# A minibinder against a lipocalin-like domain-containing protein

The target is a lipocalin-like domain-containing protein.

Target sequence: MRLKIAALALALSVATPAFSQESPIIGAWRMRSLEAGAEGNLKPVPYSGQVIFTEAGTLSVQAQNPDAKAPDTLYTANGYEAYYGPVAINDQDKTFVITIESSLVRNLVGKSMKRKFEVSDNKLVLTPDNPAEGWRVTYERY

Starting binder: SEELEERIEIFLNQVSMVLSTGDPNAPEEAMELAKKFAKKNGLSKEQAKELAEQVKEIIERQQQ

In silico complex, binder last:
């Protein structure tokens, strides 16, 4: 007497779904312009820099004002801005929040900053959550 | 007040970026921004004067 096991597999002929959600802002981005001024009347500022969003959920920022006489900002020491930390990206709202883990300007450590973004294949535009802050930065993908 | 101090720091950051444009009118624009900030945020006369002096100091350091 043979026992036959007929497995009627309802063929979920499925590759195991691998849900990989990678934000379009992941990657390394070279600064092409910074603009600053009154809301609605921004003018170019000759900064250089880069921003890197990693798949590990971190953000790294570097920026430099090439004018050796330019006053420091909230983010710069001797004309240079450098910090990194974890980032939470919300692709639905087109925002991210960086929490600064390490910074050239020590007073920034532990602060969180929210930014809006617009992204296409090779262009990333960042603006402050509050537009009255009066800046916009444009990056190009490396 | 702590929130206002943070807004002032962010505002002075905006001033520093404006002054980095190389626009010959940037100092006048920065002073006008300080007046608008003071009105929008309800600064007292003394606070507005102090803010204007901070902006002037930034302008003067850049011009050395």
């Amino acid at each position: 007497m043979r026992l036959k096991i007929a497995a009627l597999a309802l063929a979920l002929s499925v590759a195991t779904p691998a849900f990989s959600q990678e934000s379009p802002i992941i990657g390394a981005w070279r600064m092409r312009s910074l603009e600053a001024g009154a809301e609605g009347n921004l003018k170019p500022v000759p900064y250089s820099g880069q921003v890197i969003f990693t798949e590990a959920g971190t953000l790294s920022v570097q920026a430099q004002n090439p004018d050796a006489k330019a006053p420091d900002t909230l983010y710069t020491a001797n004309g240079y801005e450098a910090y990194y930390g974890p980032v939470a990206i919300n692709d639905q709202d087109k925002t991210f929040v960086i929490t600064i883990e390490s910074s050239l300007v020590r007073n920034l450590v532990g602060k969180s900053m929210k930014r809006k973004f617009e992204v296409s294949d090779n262009k990333l535009v960042l603006t402050p959550d509050n537009p009255a802050e009066g800046w916009r930065v444009t990056y190009e993908r490396y | 007040s702590e929130e206002l101090e943070e807004r002032i720091e962010i505002f002075l950051n905006q001033v520093s970026m404006v002054l980095s444009t190389g626009d010959p009118n940037a100092p006048e624009e920065a002073m006008e921004l300080a007046k608008k900030f003071a009105k929008k945020n309800g600064l007292s006369k003394e606070q507005a004067k102090e803010l204007a002096e901070q902006v002037k100091e930034i302008i003067e350091r850049q011009q050395q």

All structures and outcomes here are computed predictions, plausible but untested by experiment.

## Helix 2 and the polar contacts

The first design mutates the binder's leucine 33 to methionine, at a helix 2 position that rests against target Ala38. Predicted binding is reduced, and the starting binder remains the incumbent, the best design so far. Met33 still meets Ala38, but binder Asn13 loses its hydrogen bond to target Thr73. That loss may outweigh new packing of binder Met17 and Leu19 against target Thr73 and Pro71.

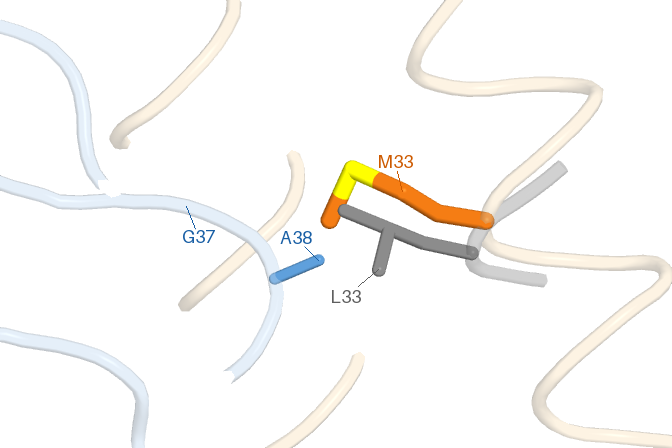
Binder leucine 33 to methionine beside Gly37 and Ala38, with the old side chain gray, the new one orange and target residues blue. These views use one predicted model apiece and draw its polar contacts as dashes; only those that persist from model to model count as bonds in the text.

The next design combines glutamate 9 to aspartate, aspartate 23 to glycine and leucine 33 to valine. The original residues respectively touch target Leu74, form a salt bridge with target Lys43 and meet target Ala38. The modelled interaction gets much weaker, and the incumbent stays. The binder has no reliable placement, perhaps because shortening all three side chains removes too much support.

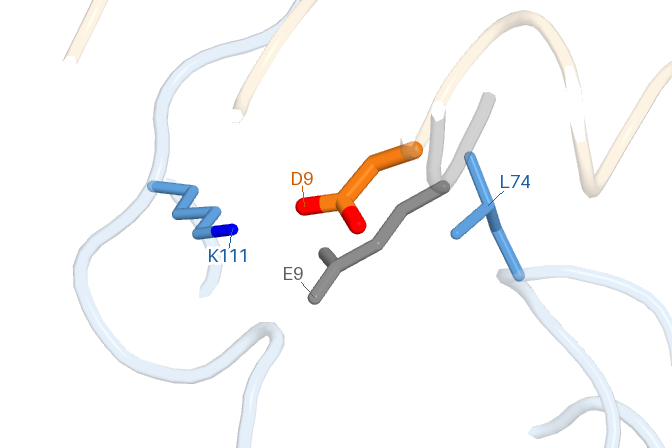
Glutamate 9 to aspartate, near target Leu74 and Lys111.

Glutamine 64 to arginine alters the binder's last residue, whose backbone hydrogen-bonds to target Lys69. Predicted binding is essentially unchanged, so the mutation is not kept. Arg64 makes no lasting contact, suggesting that this terminal bond contributes little.

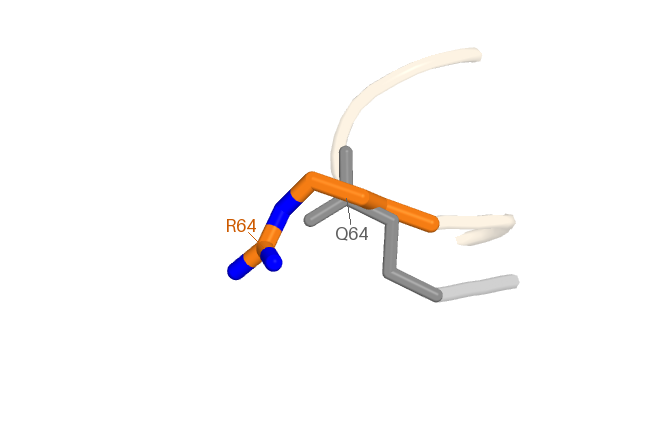
Glutamine 64 to arginine, with no target residue near enough to draw.

## The face of helix 1

Serine 16 to asparagine replaces a residue that lies against target Pro71 and Thr73 and hydrogen-bonds to the backbone of target Asp72. The design is predicted to bind about as well as the incumbent, which stands. Asn16 touches only Thr73, and binder Asn13 stops packing against target Leu74, so the lost contacts appear dispensable.

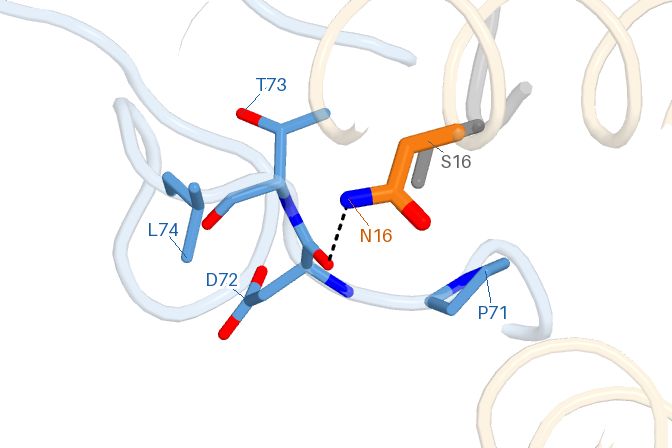
Serine 16 to asparagine, along target Pro71, Asp72, Thr73 and Leu74.

Methionine 17 to isoleucine comes with threonine 21 to tryptophan. Binder Met17 nestles among target Leu34, Ala36 and Trp135, while binder Thr21 touches target Lys43. Predicted binding is sharply reduced, and both mutations are dropped. No dependable complex emerges. Branched isoleucine may fit the hydrophobic patch less well than flexible methionine, or tryptophan may crowd the Lys43 loop.

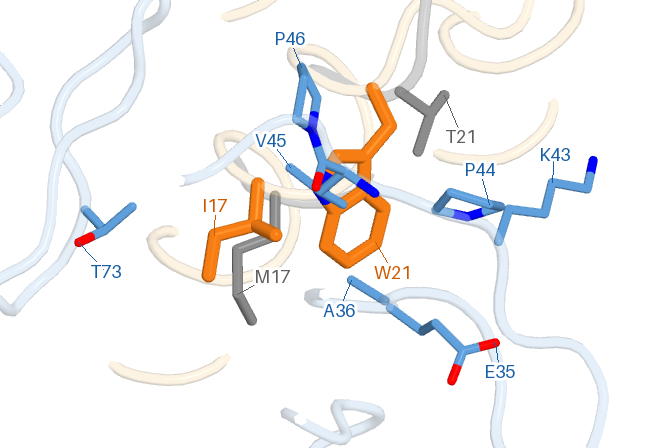
Threonine 21 to tryptophan and methionine 17 to isoleucine, overlaid on the incumbent's pose near target Ala36, Lys43, Val45 and Thr73.

Another design joins asparagine 13 to glutamate, glutamate 29 to glutamine and arginine 61 to glutamate. Binder Asn13 lies along target Thr73, Leu74 and Tyr75, hydrogen-bonding to Thr73 and the Leu74 backbone. Binder Glu29 forms a salt bridge with target Lys43, and binder Arg61 grazes target Lys69. This design is predicted to bind far worse and is set aside. Its position on the target is uncertain. Possible causes include a charge forced into Asn13's snug site and the loss of Glu29's charge.

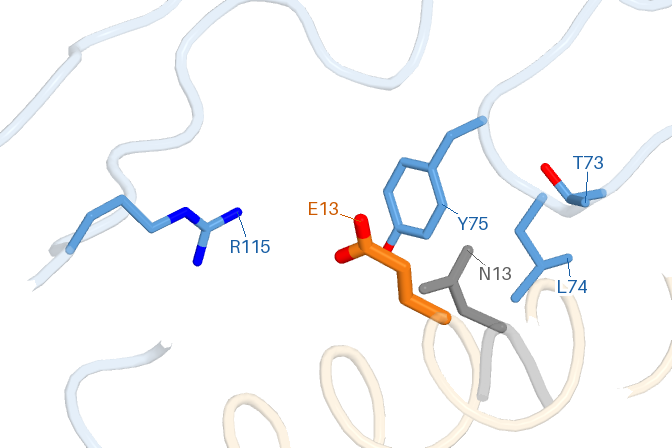
Asparagine 13 to glutamate, near target Thr73, Leu74, Tyr75 and Arg115.

## Helix 3 and the target's Pro71 loop

Glutamine 62 to histidine changes a helix 3 residue that leans on target Pro71. The modelled interaction gets stronger, and this design becomes the incumbent. His62 hydrogen-bonds to target Asp67 and rests against target Lys69. Binder Ser20 also gains a bond to Asp67, while binder Ser16 switches its bond from the target backbone at Asp72 to Pro71. The compact, polar ring seems to help organize a hydrogen-bond network around the aspartate.

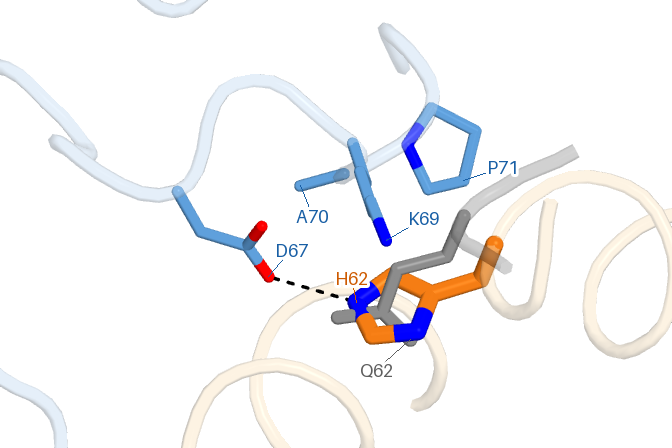
Glutamine 62 to histidine, beside target Asp67, Lys69, Ala70 and Pro71.

On this background, arginine 7 to tyrosine is paired with histidine 62 to tyrosine. Binder Arg7 has no persistent partner, whereas His62 engages target Asp67 and Lys69. Predicted binding is greatly reduced, and neither mutation is retained. Tyr7 finds no steady partner either. Tyr62 spreads across target Lys69, Ala70 and Pro71, but neither it nor binder Ser20 bonds to Asp67. Extra packing probably cannot replace that network, though Tyr7 may share the blame.

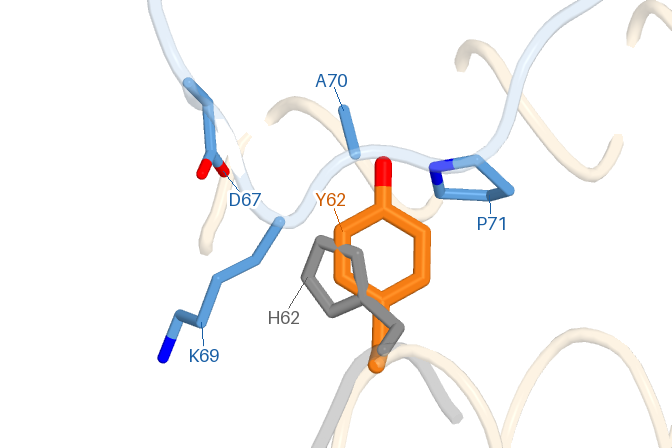
Histidine 62 to tyrosine, with target Asp67, Lys69, Ala70 and Pro71.

Asparagine 25 to aspartate accompanies isoleucine 58 to leucine. Binder Asn25 makes no regular contact, and binder Ile58 sits against target Pro71. Predicted binding is improved, so both mutations enter the incumbent. Asp25 remains unengaged and Leu58 stays on Pro71, now joined by binder Arg61, while binder Ile10 reaches target Tyr75. Leucine may seat helix 3 better, or aspartate may stabilize the start of helix 2; their effects cannot be separated.

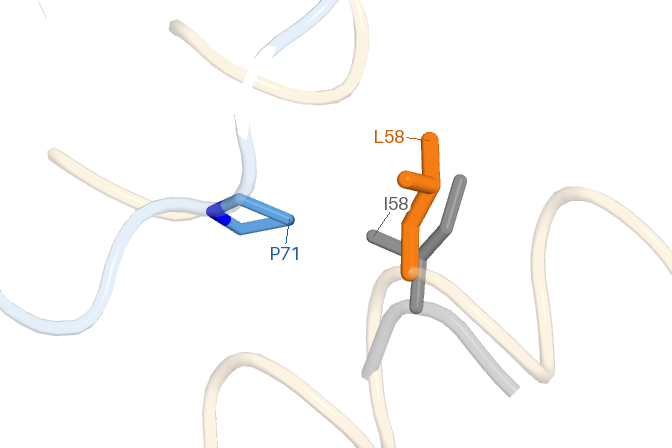
Isoleucine 58 to leucine, against target Pro71.

## The end of helix 1 and its neighbors

Serine 20 to methionine, leucine 33 to proline and histidine 62 to phenylalanine come together. Binder Ser20 hydrogen-bonds to target Asn65 and Asp67, and Leu33 touches target Ala38. His62 bonds to Asp67 and lies along target Lys69 through Pro71. The modelled interaction gets far weaker, leaving the incumbent in place. The binder shifts: Met20 reaches target Val45 and Tyr47, Pro33 loses contact, and Phe62 keeps only Pro71. Neither greasy replacement at 20 or 62 can sustain the hydrogen bonds, and proline probably distorts helix 2.

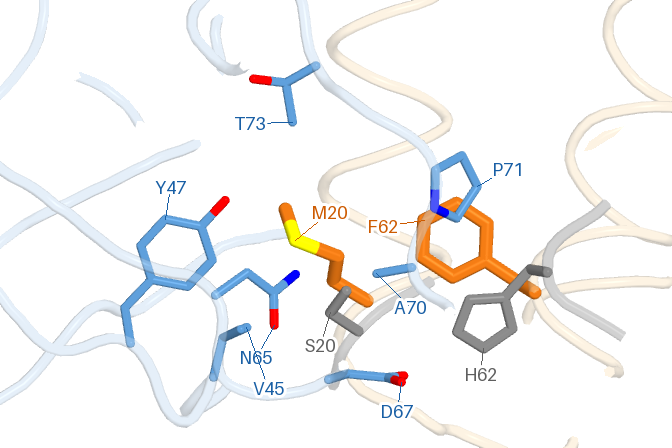
Serine 20 to methionine and histidine 62 to phenylalanine, near target Val45, Tyr47, Asn65, Asp67 and Pro71.

The next design carries glutamine 14 to arginine and serine 20 to arginine. Binder Gln14 rests on target Glu133 and hydrogen-bonds to the target backbone at Gly37, Ala132 and Glu133; Ser20 bonds to target Asn65 and Asp67. It is predicted to bind much worse and is discarded. No convincing bound arrangement appears, plausibly because long, charged side chains do not fit one or both sites.

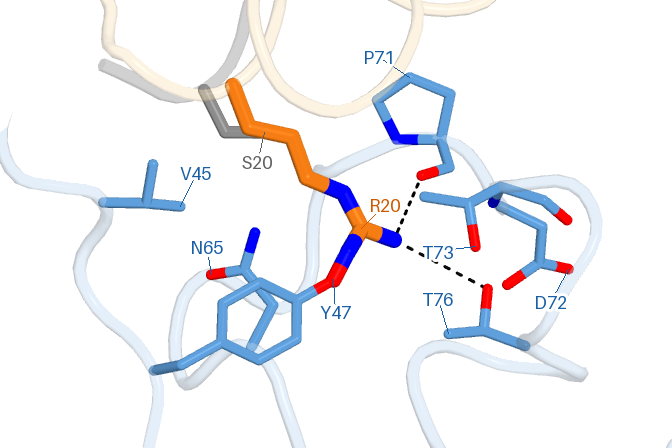
Serine 20 to arginine, among target Val45, Tyr47, Asn65 and Pro71.

Valine 18 to glutamine alters a binder residue pressed against target Gly37. Predicted binding is steeply reduced, and valine stays. This mutation alone leaves the binder without a well-defined placement, suggesting that the close approach to the glycine leaves little room for a longer, polar side chain.

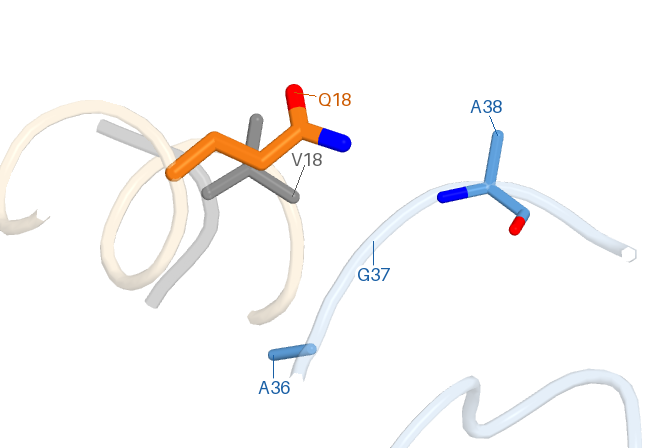
Valine 18 to glutamine, facing target Ala36, Gly37 and Ala38.

Serine 20 to methionine returns, now with leucine 58 to phenylalanine and arginine 61 to histidine. Binder Ser20 bonds to target Asn65 and Asp67, while the other two touch target Pro71. The modelled interaction gets much weaker, and the incumbent holds. In a displaced pose, Met20 again meets target Val45 and Tyr47, Phe58 only brushes target Asp72, and His61 disengages. Binder Asn13 also leaves target Thr73. The recurring shift hints that methionine pulls helix 1 out of position, although it is never tested alone.

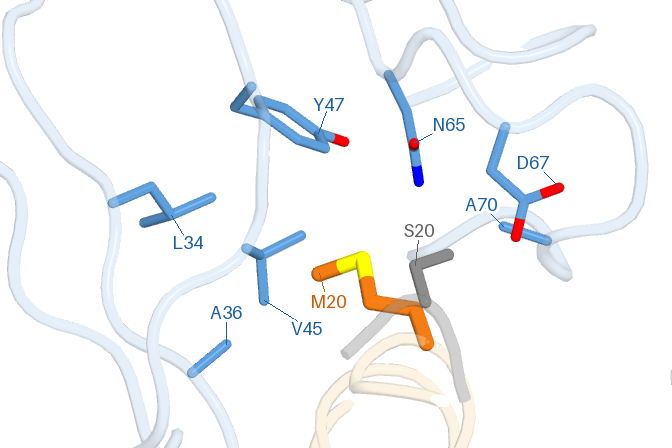
Serine 20 to methionine, near target Val45, Tyr47, Asn65 and Asp67.

## The rim and the target's Gly37 loop

One design groups leucine 33 to histidine, lysine 40 to arginine and glutamine 64 to arginine. Binder Leu33 touches target Ala38, Lys40 skims target Asn130 and Ala132, and Gln64 just reaches target Lys69. Predicted binding is heavily reduced, and none is kept. The binder cannot be placed with confidence. Since Arg64 was harmless earlier, polar histidine against the alanine methyl group is a likelier cause, though Arg40 cannot be excluded.

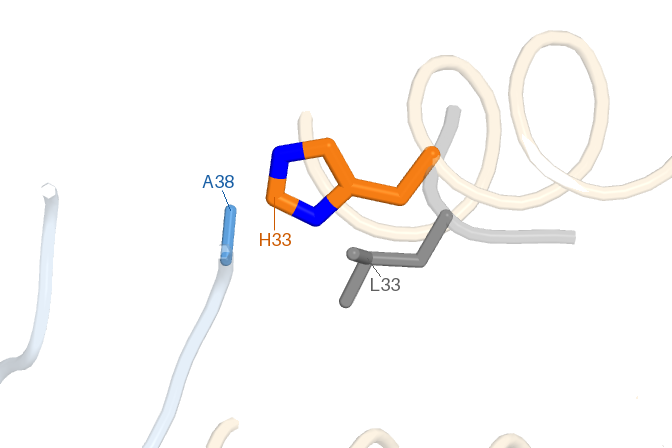
Leucine 33 to histidine, opposite target Ala38.

Arginine 61 to alanine trims a binder side chain lying on target Pro71. The modelled interaction is about as strong as before, and the incumbent is retained. Ala61 still touches Pro71, so the long side chain seems unnecessary. Binder His62 loses its bond to target Asp67 without evident cost, a caution against crediting that bond alone for histidine's benefit.

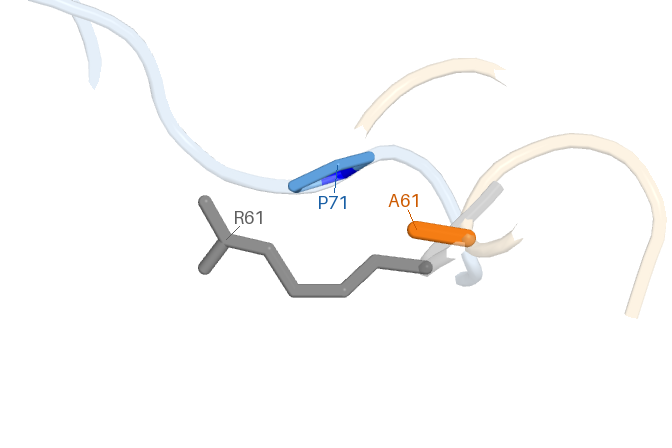
Arginine 61 to alanine, beside target Pro71.

Valine 18 to leucine is combined with leucine 58 to lysine, at binder positions touching target Gly37 and Pro71 respectively. The pair is predicted to bind far worse and is dropped. Leu18 still meets Gly37, but Lys58 only grazes target Pro71 and Asp72, and binder Ser20 parts from target Asp67. Lysine is probably a poor partner for the proline ring, and the larger Leu18 may also nudge helix 1.

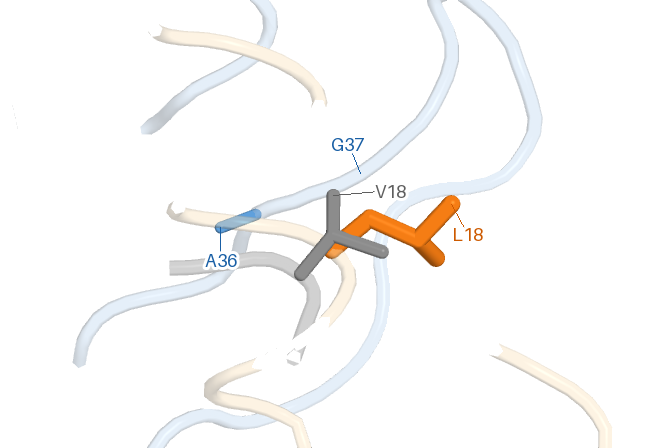
Valine 18 to leucine, next to target Ala36 and Gly37.

## Across the target's loops

Glutamate 9 to alanine, glutamine 14 to leucine and arginine 61 to alanine form the next design. Binder Glu9 touches target Leu74, and Arg61 touches target Pro71. Binder Gln14 rests on target Glu133 and bonds to the target backbone at Gly37, Ala132 and Glu133. Predicted binding is improved, and all three mutations pass into the incumbent. Ala9 keeps its contact with Leu74, Leu14 fits against target Gly37, Glu133 and Gly134, and Ala61 has no steady partner. Because Ala61 alone was neutral, the gain probably comes from position 9, 14 or both, where nonpolar groups can pack without the cost of stripping water from polar ones.

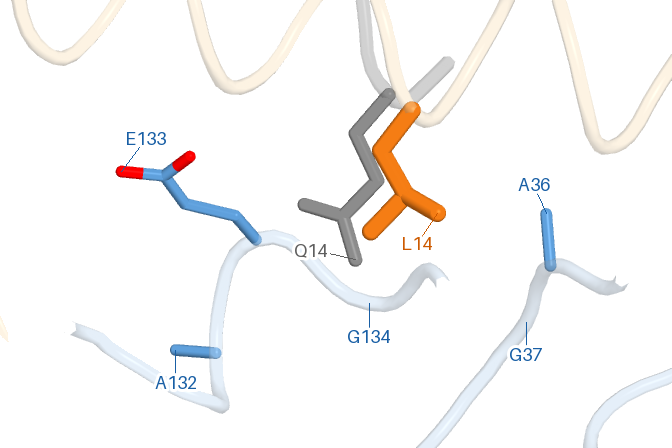
Glutamine 14 to leucine, among target Ala36, Gly37, Ala132, Glu133 and Gly134.

Aspartate 23 to serine is tried with histidine 62 to tyrosine. Binder Asp23 forms a salt bridge with target Lys43, while His62 bonds to target Asp67 and touches target Lys69. The modelled interaction gets weaker, so the incumbent stands. Ser23 offers Lys43 a hydrogen bond in place of the charge pair, Tyr62 moves onto target Ala70 and Pro71, and binder Ser20 again loses its bond to Asp67. Either mutation could account for the decline.

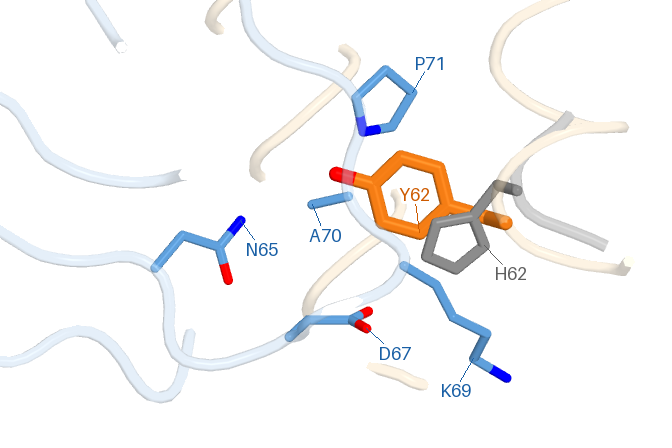
Histidine 62 to tyrosine, near target Asn65, Asp67, Lys69, Ala70 and Pro71.

## What the target wants from a binder

The best design overall carries Ala9, Leu14, Asp25, Leu58, Ala61 and His62. It is predicted to bind far better than the starting binder, with a confidently modelled interface.

Final binder: SEELEERIAIFLNLVSMVLSTGDPDAPEEAMELAKKFAKKNGLSKEQAKELAEQVKELIEAHQQ

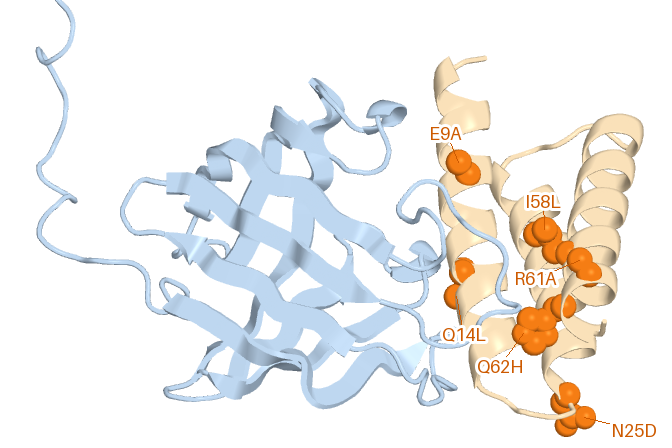
The final complex, with the target pale blue, the binder pale orange and side chains that differ from the start as orange spheres.

The predictions favor an interface carried by helix 1. Binder Met17 covers the hydrophobic patch of target Leu34, Ala36, Val45, Tyr47 and Trp135, binder Leu14 lies between the target's Gly37 and Glu133 segments, and a small Ala9 suffices against target Leu74. Short, neutral polar residues supply hydrogen bonds: Asn13 to target Thr73, and Ser20 to target Asn65 and Asp67. Binder position 18 is best left as compact valine.

Around this helix, the predictions favor leucines at binder positions 33 and 58, against target Ala38 and Pro71, an acidic residue at 23 for target Lys43, and histidine at 62 beside target Asp67. Binder positions 16, 61 and 64 appear more tolerant.

The clearest things to avoid are glutamine at 18 and, less severely, methionine at 33. The predictions also disfavor charge at 13, 14 or 58, bulk at 20 or 21, and tyrosine or phenylalanine at 62, though these warnings rest on designs with several mutations at once.